Mutating a minibinder against a bacterial acetyltransferase

The binder covered a stretch of beta sheet on [Ribosomal protein bS18]-alanine N-acetyltransferase from Desulfobulbus sp., together with a neighbouring helix and loops. This surface mixed charged side chains with hydrophobic patches. Every structure and effect described here came from computation, not measurement.

Target sequence: MIIREIRKQDLPAVAAIEERQTRDGWTRGMLASELAAAGCVRLLAEEAGEVSGYIFCRYVAGEAEVLRLCVAESYRRQGIGDRLMSAALQRLALRGSLTFFLEVRRSNIAARRLYDAHGFVDVGLRRHYYRGPREDGVIMRKR

Starting binder, 64 residues: MSIKEFVKKLIRQYFPKLSEKEVEELADKVIKEVAKEEGKPEEDLKYEEFFPVIREVYKEYLSQ

The binder met the target mainly through its first and third helices. Each step mutated the baseline, meaning the best design so far, and was compared with it.

The first step was R55I/E56F, in the third helix. Binder Arg55 had rested against target Leu67, while Glu56 had only grazed target Arg126 and Tyr129. The variant ranked far lower and could not be placed reliably on the target. Removing two charges near charged target residues may have been costly, though neither mutation could be blamed alone.

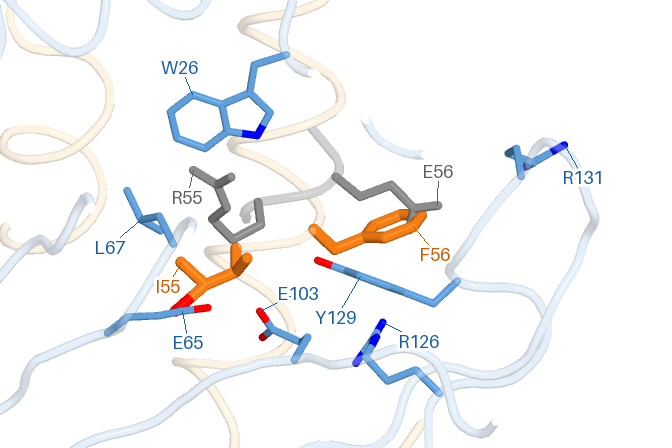
R55I/E56F, with old side chains in gray, new ones in orange and target residues, including Leu67, Arg126 and Tyr129, in blue. In every panel, a dashed line is a polar contact in that particular model; only those that persist from model to model count as bonds in the text.

K59Y changed a third-helix lysine that had made only faint contact with target Tyr129. This design was predicted to bind more tightly and became the baseline. The new tyrosine lay against Met30 in the target's helix, suggesting that a broad ring made better use of this spot than a flexible, charged chain.

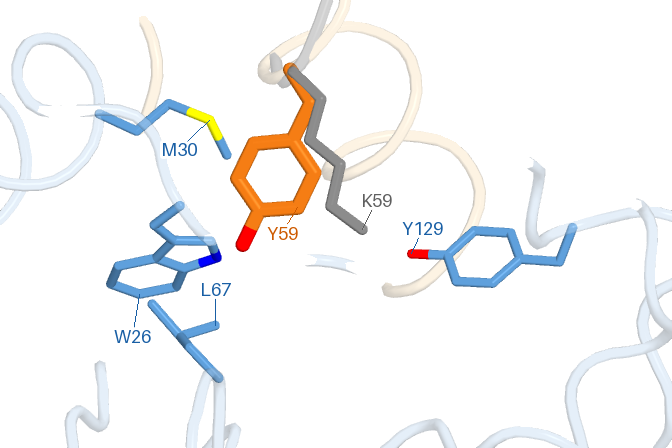
K59Y with target Trp26, Met30, Leu67 and Tyr129.

Next came P52F/R55N. Binder Pro52 had nestled against target Glu103, Arg126, Tyr129 and Ile139, and in this baseline Arg55 had formed salt bridges with target Glu65 and Glu103 while touching Leu67. The predicted loss was large, and no dependable binding arrangement emerged. Phenylalanine may have overfilled the proline's space, and asparagine offered neither a positive charge nor much nonpolar surface.

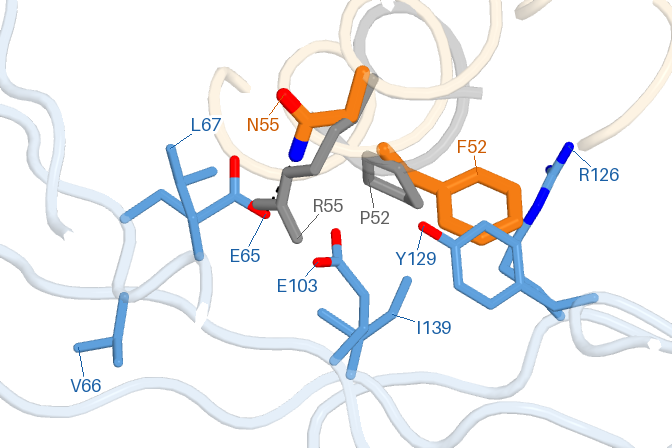
P52F/R55N with target Glu65, Glu103, Arg126 and Ile139.

F51W enlarged a third-helix ring that had sat against target Glu63, Glu65 and Phe101. The variant ranked lower. Tryptophan reached target Arg58, Tyr59, Val60, Glu63, Ala64 and Glu65, and some contacts formed elsewhere, but binder Gln13 lost its hold on target Gly39 and Arg58. In this setting, the larger ring may have competed with the first helix for room.

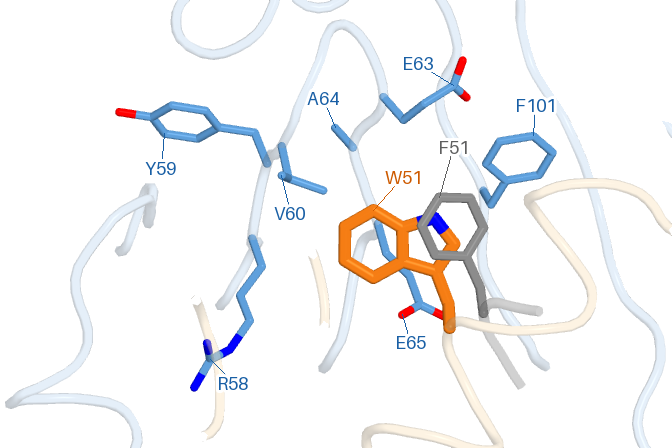
F51W with target Arg58, Val60, Glu63, Glu65 and Phe101.

K9L/Q13N/E48Y involved both main helices. In the first, Lys9 had brushed target Val60 and Ala61, and Gln13 had hydrogen bonded with target Arg58 and the backbone of target Gly39 and Tyr59. In the third, Glu48 had touched target Phe101 and formed a salt bridge with Arg141. The result was a predicted gain, and all three mutations were carried forward.

Binder Tyr48 covered target Phe101, Val123 and Ile139 and hydrogen bonded to the Val123 backbone. Asn13 bonded to target Arg58 through both backbone and side chain and leaned on Val60, while Leu9 made little contact. The tyrosine's match to a hydrophobic patch was a plausible explanation, but its share was not isolated.

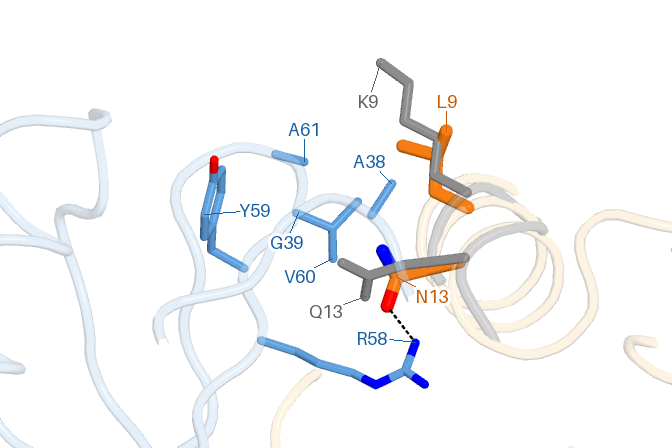
Q13N and K9L with target Gly39, Arg58, Val60 and Ala61.

Near the end of the third helix, L62F replaced a leucine that had lain against target Met30 and Ser33. The variant was expected to be a weaker binder. Phenylalanine touched the same residues and contacts were added elsewhere, so the contacts did not explain the decline.

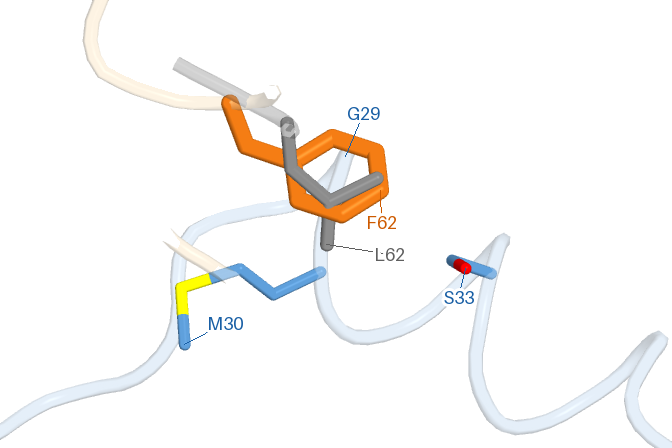
L62F with target Gly29, Met30 and Ser33.

F6A/N13R/E56R followed. Binder Phe6, in the first helix, had touched target Glu63, Asn13 had bonded to target Arg58, and Glu56 had by now formed a salt bridge with target Arg126 and settled against Tyr129. The design ranked far lower, with its position on the target uncertain. Each new arginine probably faced a target arginine, and alanine would have given up most of the ring's packing.

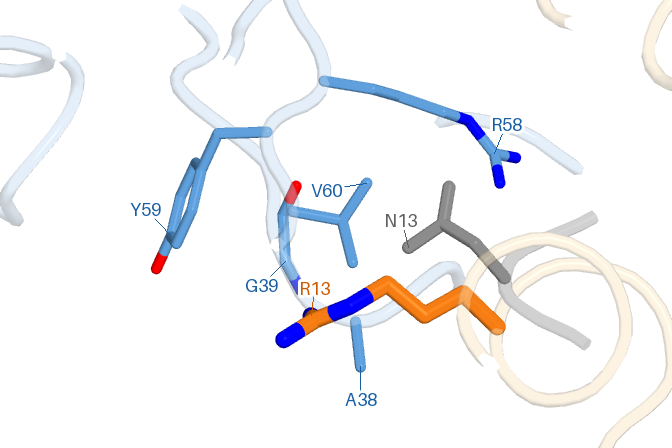
N13R with target Gly39, Arg58 and Val60.

Y14E/F51W altered two aromatic residues. Tyr14, in the binder's first helix, had lain against target Arg58 and Glu65 and hydrogen bonded to the latter, while Phe51 had touched target Glu65 and Phe101. Binding was predicted to be much weaker, and the modelled complex was unreliable. A glutamate near target Glu65 may have been repelled, although its effect could not be separated from the tryptophan's.

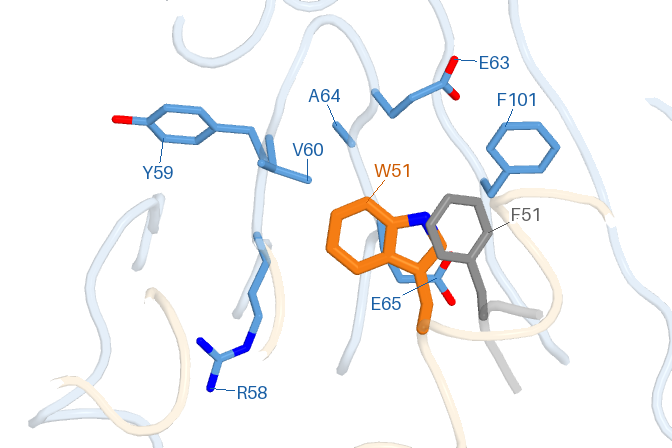
F51W with target Arg58, Glu63, Glu65 and Phe101.

E56D shortened the acidic side chain that had paired with target Arg126 and rested on Tyr129. The ranking was essentially unchanged, and the baseline kept its glutamate. Aspartate lost the salt bridge and only skimmed target Tyr129, which suggested that this particular bridge contributed little.

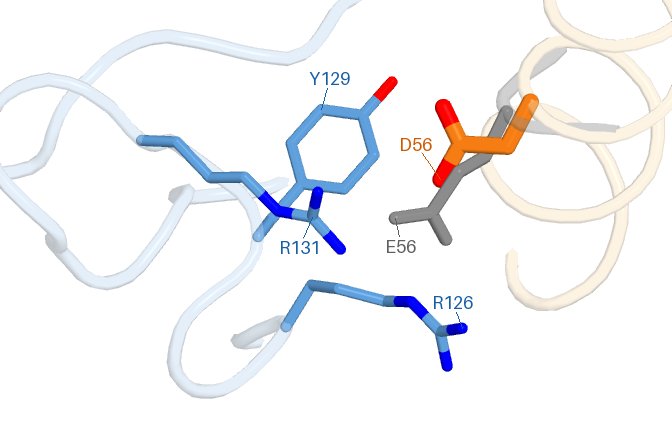
E56D with target Arg126, Tyr129 and Arg131.

Y47W exchanged a third-helix tyrosine that had scarcely reached target Glu63. A large predicted loss followed. Tryptophan made equally little contact, while binder Glu56, Tyr58 and Leu62 lost their respective interactions with target Arg126, Arg58 and Met30. The bulkier ring may have shifted how the whole helix sat.

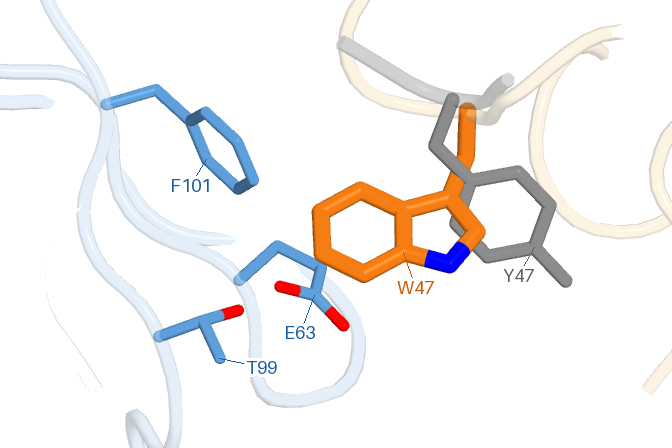
Y47W with target Glu63, Thr99 and Phe101.

In Y48I/F51E, the residues replaced were the tyrosine on target Phe101, Val123 and Ile139 and the phenylalanine on target Glu65 and Phe101. This variant was expected to be a much weaker binder, and it found no well-defined placement. Both rings had left target Phe101, and the added acid probably lay close to target Glu65. Either change could have mattered.

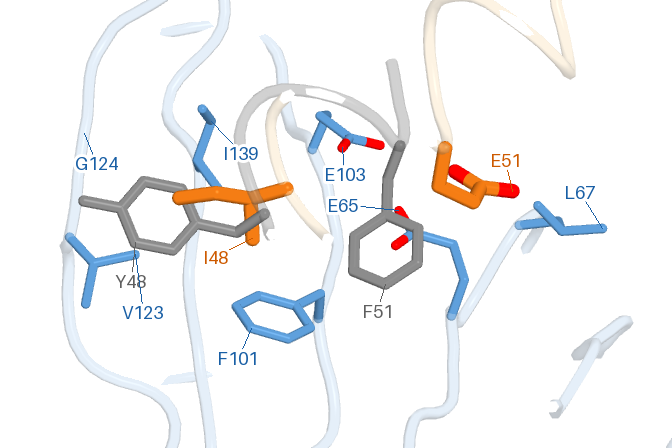
Y48I/F51E with target Glu65, Phe101, Val123 and Ile139.

N13Y changed only the asparagine that had hydrogen bonded to target Arg58 and touched Val60. The design ranked far below the baseline, leaving no trustworthy contacts to inspect. Tyrosine was probably too large for a site that had accommodated glutamine and asparagine.

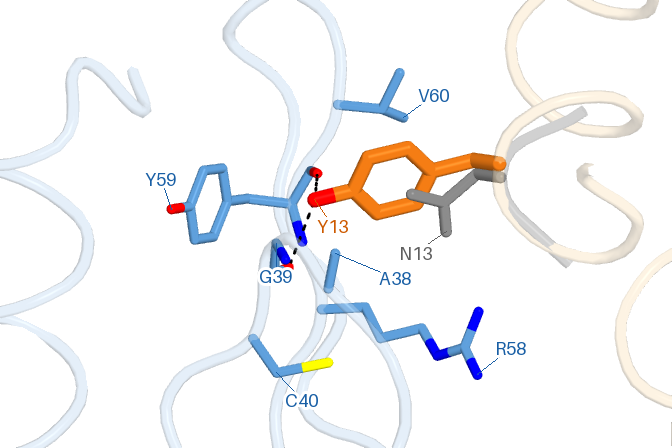
N13Y with target Gly39, Arg58, Tyr59 and Val60.

The next step was N13D/Y48Q/R55E. Binder Asn13 had engaged target Arg58, and Tyr48 had covered the patch around target Val123. Arg55 had bridged target Glu65 and Glu103, touched Leu67 and hydrogen bonded to Tyr129. The variant was predicted to bind far more weakly, with no convincing complex. Charge reversal beside two target glutamates was one likely cause, and loss of the tyrosine ring another.

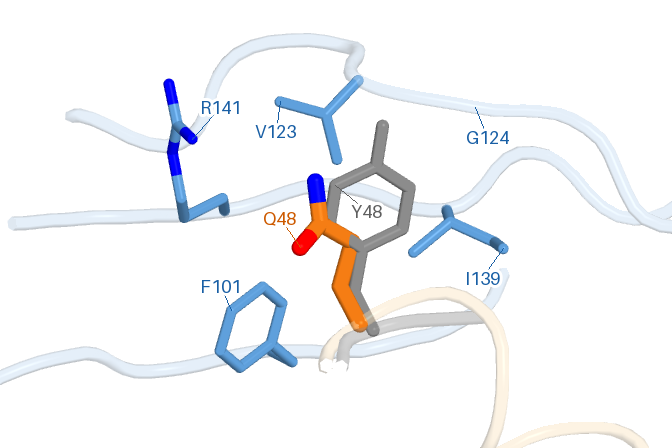
Y48Q, with the variant overlaid on the earlier design's pose, beside target Phe101, Val123, Ile139 and Arg141.

F51W/R55F changed residues one helical turn apart. Phe51 had contacted target Glu65 and Phe101, and Arg55 had interacted with target Glu65, Leu67, Glu103 and Tyr129. The pair ranked higher and entered the baseline.

Binder Trp51 spread over target Arg58, Tyr59, Val60, Glu63, Ala64 and Glu65, and Phe55 met the hydrophobic side chains of target Trp26, Met30 and Leu67. This packing apparently outweighed the lost salt bridges and the lost hydrogen bonds from binder Tyr14 and Tyr58. F51W alone had ranked lower, so its value may have depended on Phe55 or on mutations adopted in between, such as the shorter Asn13. Phe55 might also have carried the gain itself, but it was not tried alone.

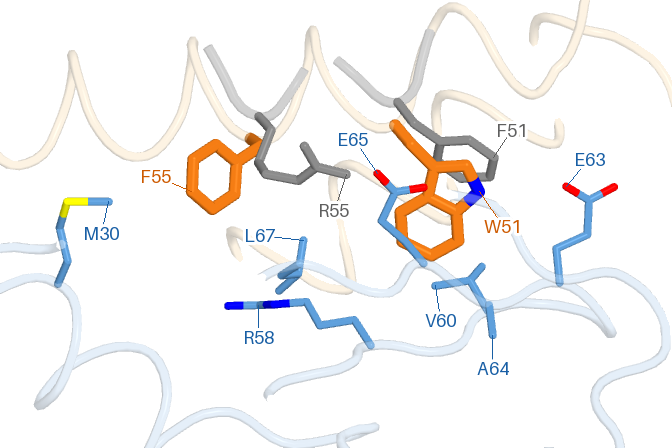
F51W/R55F with target Met30, Arg58, Val60, Glu65 and Leu67.

F6Q/E56Q/L62M replaced the ring on target Glu63, the acid paired with target Arg126 and a leucine that now only grazed target Ser33. The predicted loss was large, and the binder's placement became doubtful. Since E56D had shed the salt bridge without penalty, losing the Phe6 ring or the negative charge itself seemed a likelier cause than losing that bridge.

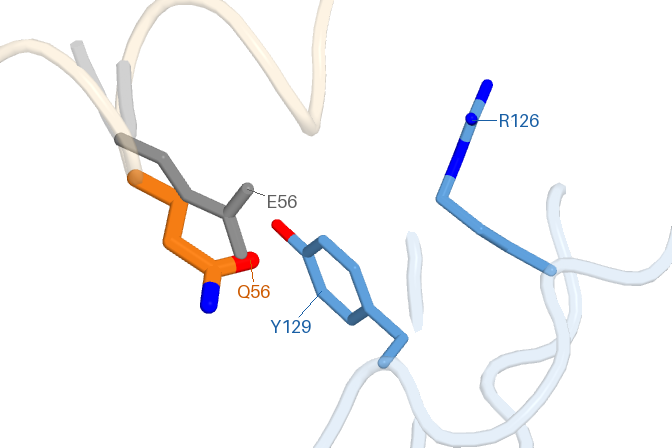
E56Q with target Arg126 and Tyr129.

Y14K substituted the tyrosine that still leaned on target Arg58. The variant ranked much lower and gave no reliable bound structure. Lysine would have put a positive charge beside that arginine. Glutamate here had also been part of a large predicted loss, so the position seemed to favor a ring over either charge.

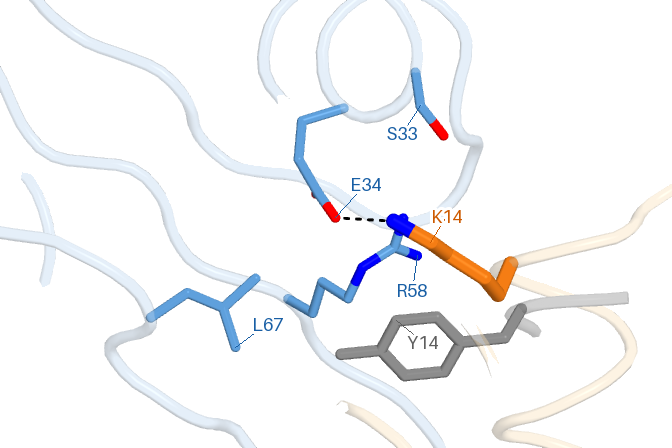
Y14K with target Ser33, Glu34, Arg58 and Leu67.

E37R/Y48E/Y59K included a residue in the second helix, where Glu37 had lightly touched target Arg126. Binder Tyr48 had covered the target's Phe101 patch, and binder Tyr59 had lain along target Met30, Ser33 and Glu34, hydrogen bonding to Glu34 and the Met30 backbone. The design was expected to bind much more weakly. Arg37 sat near the like charge of target Arg126, Glu48 retained only target Phe101, and Lys59 only target Met30. Repulsion and reduced aromatic packing may both have contributed.

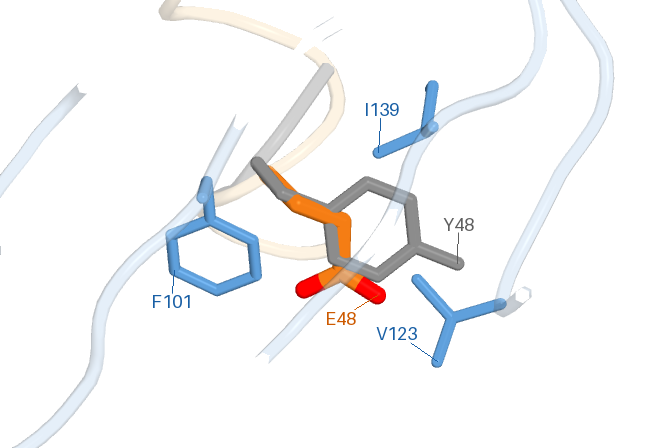
Y48E with target Phe101, Val123 and Ile139.

F6Y/L9F enlarged two first-helix residues, Phe6 on target Glu63 and Leu9, which now rested on target Val60. The variant ranked far lower, without a dependable fit to the target. There may have been too little room for an added hydroxyl, a second ring or both.

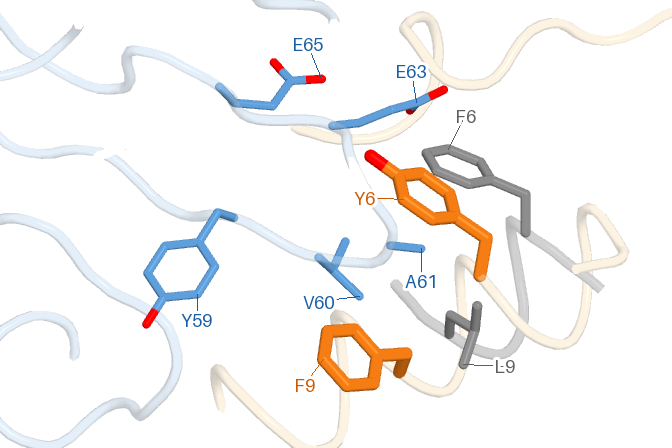
F6Y/L9F with target Val60, Ala61 and Glu63.

The best design overall was the baseline reached with F51W/R55F. It carried K9L/Q13N/E48Y/F51W/R55F/K59Y, ranked far higher than the starting binder and had a confidently predicted interface.

Final binder: MSIKEFVKLLIRNYFPKLSEKEVEELADKVIKEVAKEEGKPEEDLKYYEFWPVIFEVYYEYLSQ

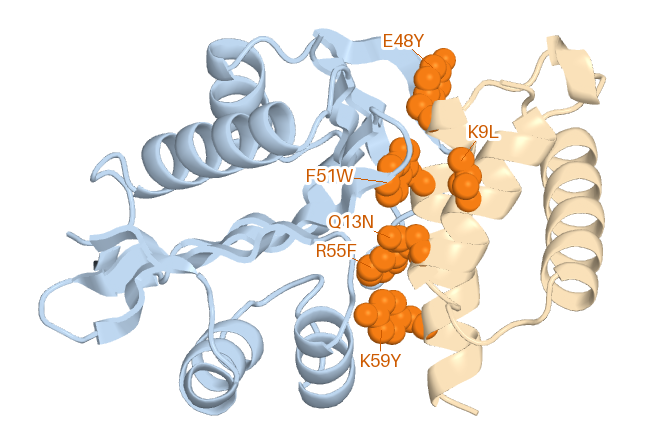
The whole final complex, with the target in pale blue, the binder in pale orange and side chains that differ from the start as orange spheres.

For this target, the predictions favored an aromatic face along the binder's third helix. Tyr48 covered target Phe101, Val123 and Ile139, Trp51 lay across the strands, Phe55 met target Trp26, Met30 and Leu67, and binder Tyr59 combined packing with hydrogen bonds on the target's helix. Only the last was shown to help as a single mutation, and Trp51 and Phe55 were favored as a pair. Around them, the predictions supported a compact Pro52, tyrosine at 47, leucine at 62 and either acid at 56. On the first helix, they favored a small amide at 13 and a ring at 14 against target Arg58, with Phe6 and Leu9 packing alongside.

The predictions disfavored larger rings at binder positions 13, 47 and 62, and lysine at 14. With less certainty, because the mutations came in groups, they also argued against extra bulk at 6, 9 and 52, removing interface rings, and placing like charges near target Arg58, Arg126, Glu65 or Glu103.